Mutations in a nanobody designed against an NlpE C-terminal OB domain-containing protein

Target, a Pedobacter NlpE C-terminal OB domain-containing protein (possibly one domain of it): MCTRKKLVCVVLLAMGLLWACSGNKGSEQEKGKSLTLKGLYSYGPEVKSFTDCDEGREYWVADSAKNLELEYTNLGFEKPYTPVYIEVECHLVKSDTTTVTGGYDSTMVVTKVLKMSKEIPEGPCNQ

Starting nanobody: QVQLVESGGGLVQAGGSLRLSCAASRRTSTIGIVAWFRQAPGKEREFVAKITWETGSTTYGDSVKGRFTISRDNAEYLVYLQMDSLKPEDTAVYYCAALASIRGQPPGGPTEYWGQGTQVTVSS

The site combines the target's strand residues Val47, Lys48, Glu58 and Trp60, its loop residues Pro45, Glu46, Pro80 and Tyr81, and a loop and helical stretch from Thr97 to Tyr104. Numbering is sequential along each chain, not by an antibody scheme. All structures and binding outcomes here are computed, and none is measured.

In the starting design, CDR1 Ile33 and CDR3 Leu99 meet a hydrophobic patch formed by the target's Val47, Trp60, Val100 and Tyr104. CDR2 Lys50 makes a salt bridge to target Glu58, while framework Phe37, Arg45, Phe47 and Trp114 lie along the target's Thr97 to Gly103. Each candidate is built on, and compared with, the best design so far, the incumbent. Residues belong to the nanobody unless assigned to the target.

1. Gly109→Glu is predicted to boost binding. The CDR3 glycine has no stable contact with the target, and the glutamate only grazes target Pro45. So small a contact hardly explains the gain, although replacing glycine may restrict the loop's flexibility. This candidate becomes the incumbent.

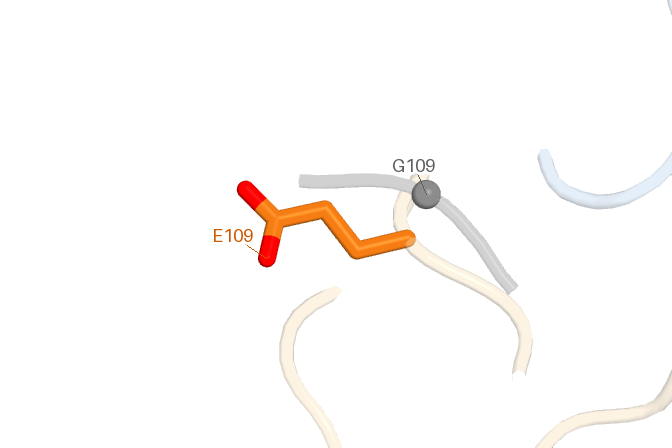
Gly109→Glu, with the old residue gray and the new one orange; target residues, blue in the close-ups, are too distant to appear here. The close-ups each come from a single predicted structure, whose polar contacts are dashed; only those that persist from model to model count as bonds in the text.

2. With Glu109→Val + Glu112→Tyr, computed binding goes down sharply, and the model finds no reliable pose. In the incumbent, CDR3 Glu112 lies against target Thr99 and Val100 and hydrogen-bonds to the Val100 backbone. A bulky tyrosine may be unable to reproduce that bond, but the simultaneous loss of Glu109 prevents assigning the cause. Both glutamates stay.

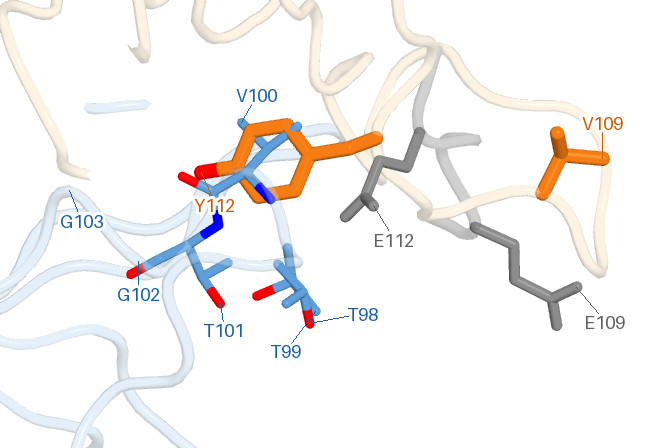
Glu109→Val + Glu112→Tyr, superposed on the incumbent's pose, with target residues Thr98 to Gly103.

3. Gly32→His + Ala100→His makes the nanobody far less likely to bind, by the model. CDR1 Gly32 lightly touches target Glu46 and Val47, and CDR3 Ala100 brushes the same glutamate. No dependable complex emerges with the histidines. Two rings may need more room than these small residues leave, and the pair is discarded.

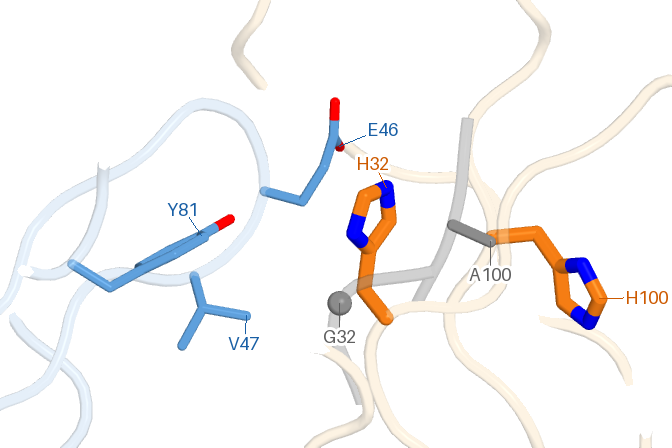
Gly32→His + Ala100→His near target Glu46, Val47 and Tyr81.

4. Glu54→Tyr leaves computed binding essentially unchanged. This CDR2 position rests against target Tyr81 with either side chain. An aromatic ring is a reasonable neighbour for another tyrosine, but here it reaches no additional partner. The incumbent keeps Glu54.

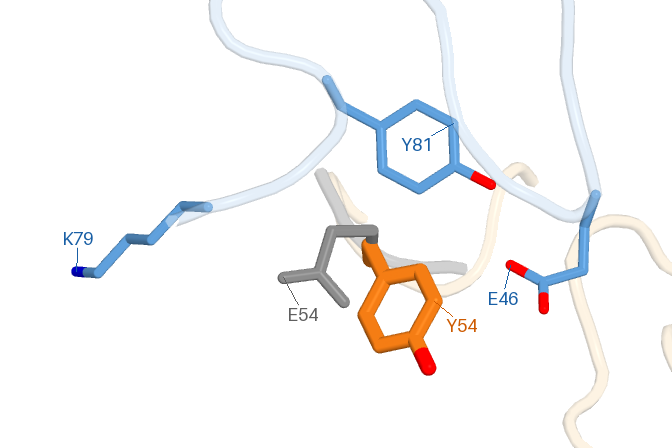
Glu54→Tyr with target Glu46, Lys79 and Tyr81.

5. Ile33→Gln is predicted to diminish binding greatly. The isoleucine sits against the target's Val47, Val100 and Tyr104, whereas the glutamine variant cannot be placed with confidence. A polar amide probably pays to shed its water in this patch without finding hydrogen-bond partners in return. The mutation is dropped.

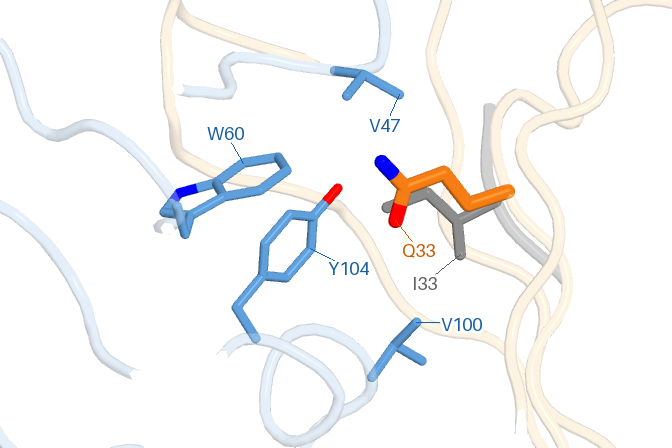
Ile33→Gln, overlaid on the incumbent's pose, among target Val47, Trp60, Val100 and Tyr104.

6. Computed binding goes up with Ile33→Leu + Thr52→Leu. Leu33 keeps the contacts with target Val47 and Tyr104 but gives up target Val100. In CDR2, Thr52 has no persistent contact, while Leu52 reaches target Val47. Nearby, Lys50 exchanges its packing against target Gly103 for a hydrogen bond to that residue's backbone. Fuller nonpolar coverage of the target's Val47 is a plausible explanation, though neither leucine is tested alone. Both enter the incumbent.

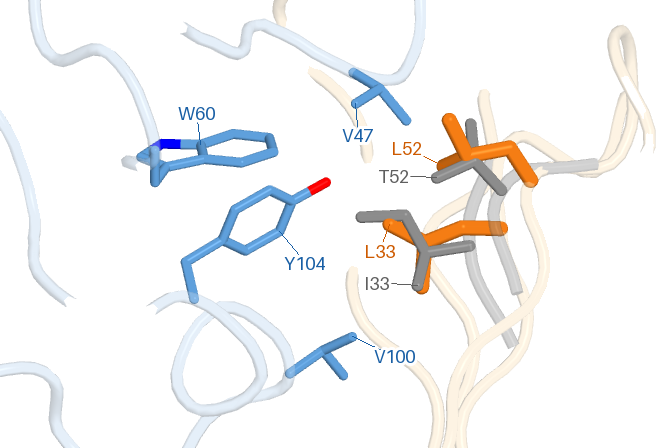
Ile33→Leu + Thr52→Leu with target Val47, Trp60, Val100 and Tyr104.

7. After Ala98→Asp, the nanobody is much less likely to bind, by the model, and its position on the target is uncertain. Ala98, at the base of CDR3, only just touches target Val100. Aspartate may bury a charge beside that nonpolar side chain or disturb the base of the loop. Alanine is retained.

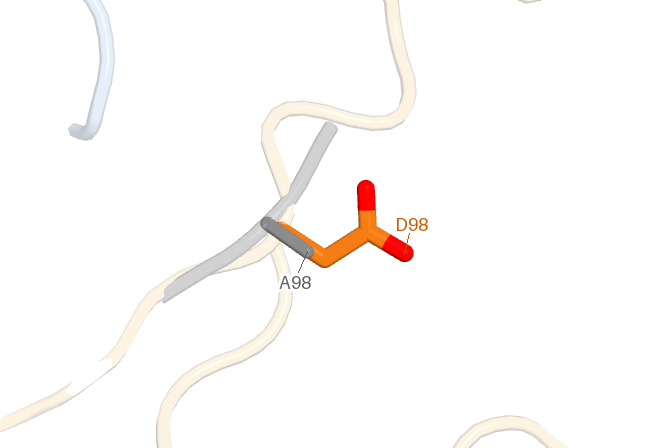
Ala98→Asp, placed on the incumbent's pose, with no target residue near enough to show.

8. Thr28→Asp + Glu54→Tyr is predicted to boost binding. Position 28 in CDR1 makes no lasting target contact before or after. Tyr54 lies against both Pro80 and Tyr81 of the target, where glutamate meets only Tyr81, and proline is a good packing partner for an aromatic ring. In CDR3, Ser101 gains contact with target Pro45, and Pro110 with target Trp60. Tyr54 alone is neutral in candidate 4, so the gain may depend on Asp28, on the leucines added since, or on the combination. The pair is carried forward.

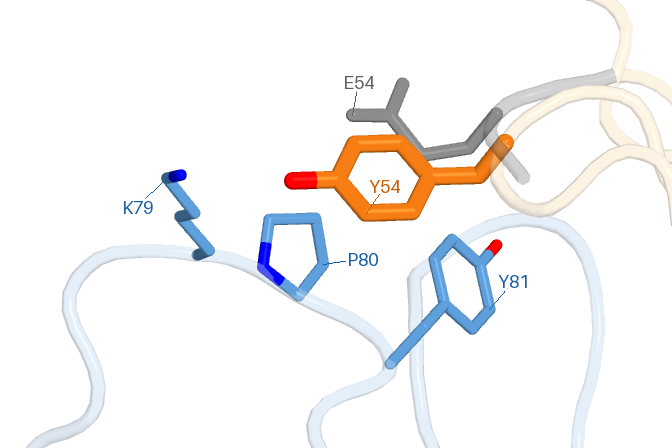
Glu54→Tyr beside target Lys79, Pro80 and Tyr81.

9. For Ile31→Tyr + Gly108→Lys, computed binding goes down. CDR1 Ile31 skims target Glu46 and CDR3 Gly108 skims target Lys48, but neither replacement holds a contact. Leu33 picks up target Val100, while Thr30, Tyr54 and Ser101 lose the target's Glu46, Pro80 and Pro45, respectively. These losses suggest a looser fit along the target's loops, and Lys108 may also be repelled by target Lys48. The incumbent stands.

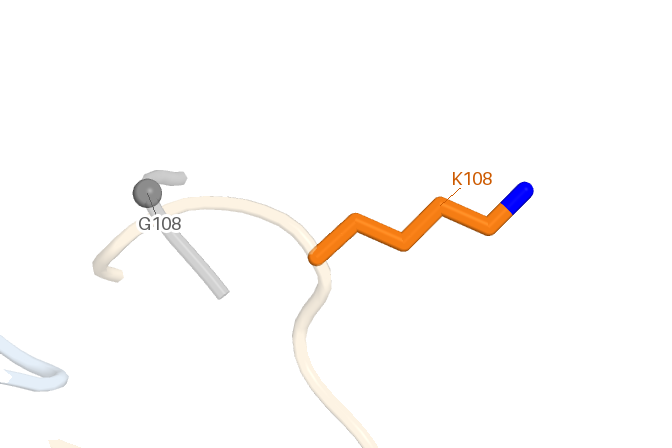
Gly108→Lys, with the earlier nanobody superposed on the new pose and no target residue within drawing range.

10. Gly32→Gln + Ala100→Ile is predicted to diminish binding severely. The light contacts of the original residues around target Glu46 give way to a complex the model cannot settle. These side chains differ chemically from the histidines of candidate 3 but are likewise larger than the originals, which points to crowding at one or both positions. Neither is kept.

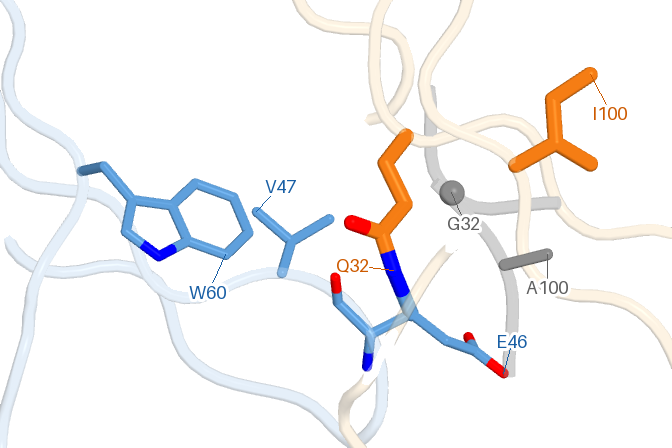
Gly32→Gln + Ala100→Ile near target Glu46, Val47 and Trp60.

11. The candidate carrying Leu33→Met + Pro110→Tyr is less likely to bind, by the model. Met33 keeps target Tyr104 but loses target Val47. Tyr110 stays against target Trp60 and trades target Glu46 for Lys48. The hydrogen bond from CDR2 Thr59 to target Glu58 disappears, as does the contact of Ser101 with target Pro45. Unbranched methionine may fill the patch less well, or removing proline may reshape CDR3. Leu33 and Pro110 remain.

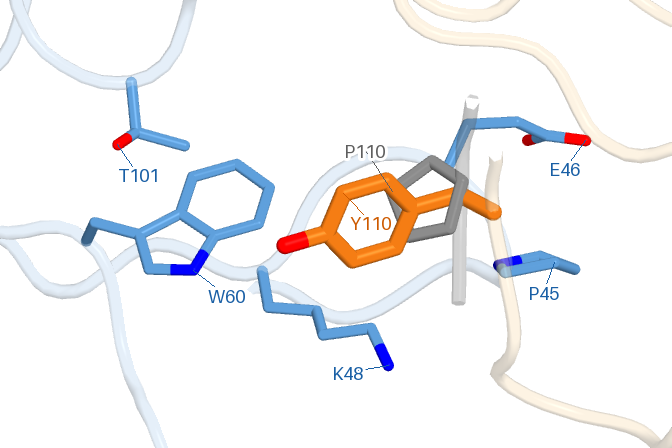
Pro110→Tyr with target Pro45, Glu46, Lys48, Trp60 and Thr101.

12. Gly32→Arg + Tyr54→Glu sends computed binding far down and yields no trustworthy pose. Reverting position 54 removes the ring that covers target Pro80 and Tyr81, but earlier incumbents tolerate glutamate there. Arg32 is therefore the likelier cause, with its bulk perhaps outweighing any attraction to target Glu46. The incumbent is unchanged.

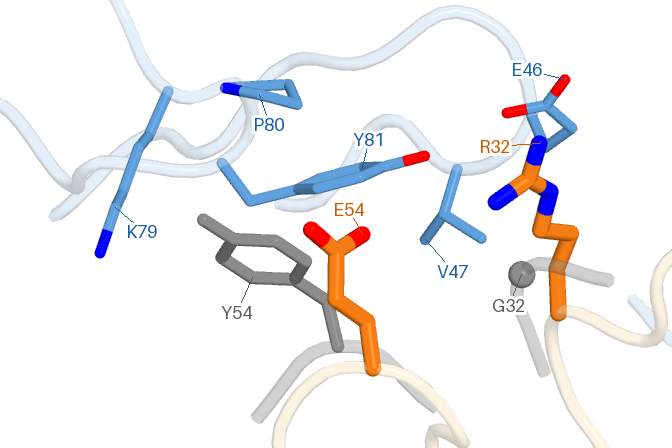
Gly32→Arg + Tyr54→Glu with target Glu46, Val47, Lys79, Pro80 and Tyr81.

13. Lys50→Arg + Leu99→Asp leaves the nanobody far less likely to bind, by the model, with no well-defined placement. In the incumbent, Lys50 pairs with target Glu58, bonds to the backbone of target Gly103 and lies against target Tyr104. Arginine preserves the charge but alters its geometry. Asp99 puts a carboxylate where leucine covers target Trp60 and Val100, which is chemically the harsher change, though the effects are not separated. Both are rejected.

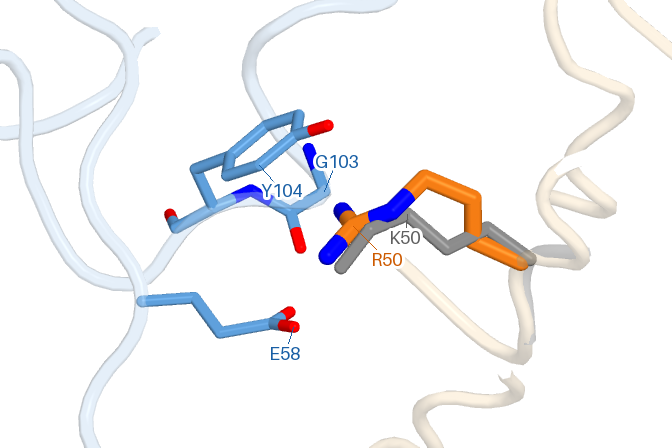
Lys50→Arg, laid over the incumbent's pose, with target Glu58, Gly103 and Tyr104.

14. Lys50→His is predicted to diminish binding. Histidine touches target Gly103 and Tyr104 but makes neither the salt bridge to target Glu58 nor the backbone hydrogen bond. The framework contacts also shift: Phe37 and Arg45 let go of target Thr97, Arg45 bonds to the backbone of target Thr98 instead, and Phe47 gains target Gly102. The shorter, mostly neutral histidine apparently cannot replace lysine's reach and charge, so Lys50 stays.

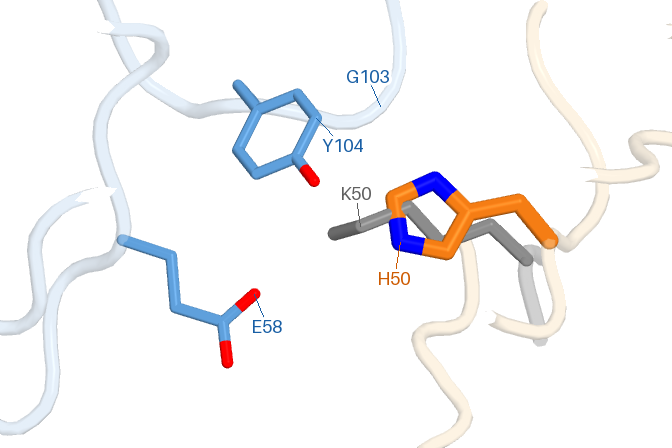
Lys50→His facing target Glu58, Gly103 and Tyr104.

15. Computed binding goes down steeply with Leu33→Ala + Gly108→Asp. Ala33 merely brushes target Val47 and Val100 and no longer reaches target Tyr104. Asp108 loses glycine's faint contact with target Lys48 and forms no salt bridge to it. CDR3 Pro107 gains target Pro45, but Phe37 and Arg45 lose their hold on target Thr97. An underfilled hydrophobic patch is a plausible cause, although Asp108 may contribute. Neither mutation is adopted.

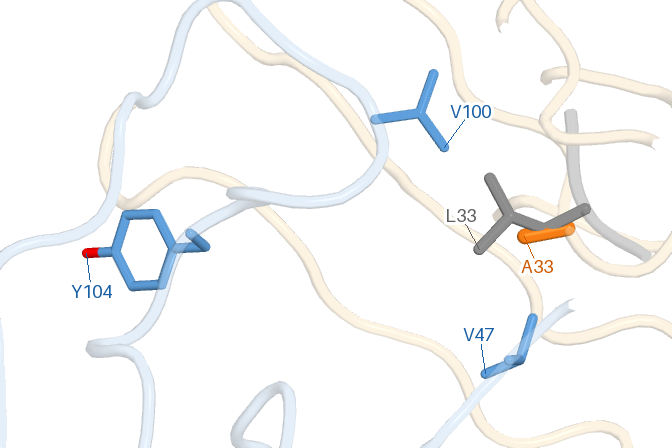
Leu33→Ala with target Val47, Val100 and Tyr104.

The best design is candidate 8, which carries Thr28→Asp + Ile33→Leu + Thr52→Leu + Glu54→Tyr + Gly109→Glu. Its interface is modelled with confidence, and it is predicted to bind far better than the starting nanobody.

Final sequence: QVQLVESGGGLVQAGGSLRLSCAASRRDSTIGLVAWFRQAPGKEREFVAKILWYTGSTTYGDSVKGRFTISRDNAEYLVYLQMDSLKPEDTAVYYCAALASIRGQPPGEPTEYWGQGTQVTVSS

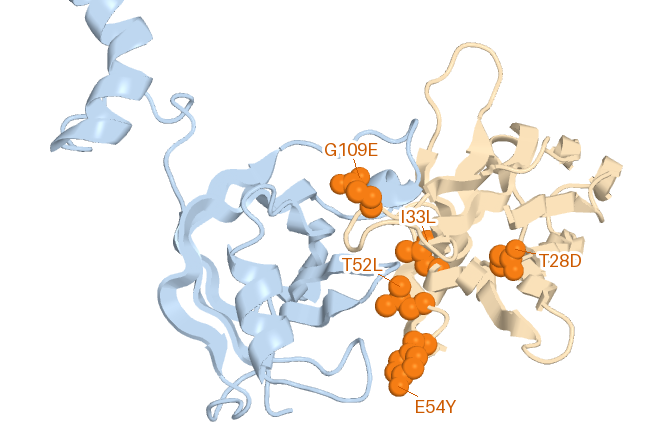
The final complex, with the target pale blue, the nanobody pale orange and the side chains that differ from the start as orange spheres.

Against this target, the predictions favor branched aliphatic side chains on the hydrophobic patch: Leu33 on the target's Val47 and Tyr104, Leu52 beside that valine, and Leu99 on the target's Trp60 and Val100. They favor lysine at position 50, with Thr59 alongside, to engage target Glu58. The best design also keeps Glu112 bonded to the backbone of target Val100, Ser101 bonded to target Glu46, Pro110 against target Trp60, and the framework's Phe37, Arg45, Phe47 and Trp114 along the target's Thr97 to Gly103. At the edge, Tyr54 suits target Pro80 and Tyr81 without a demonstrated benefit of its own, and Glu109 is favored despite minimal contact.

The clearest things to avoid, by the model, are glutamine at 33, aspartate at 98 and histidine at 50. Paired mutations also argue, less directly, against shrinking residue 33, charging residue 99, replacing Glu112 or Gly108, and enlarging Gly32 or Ala100 beside target Glu46.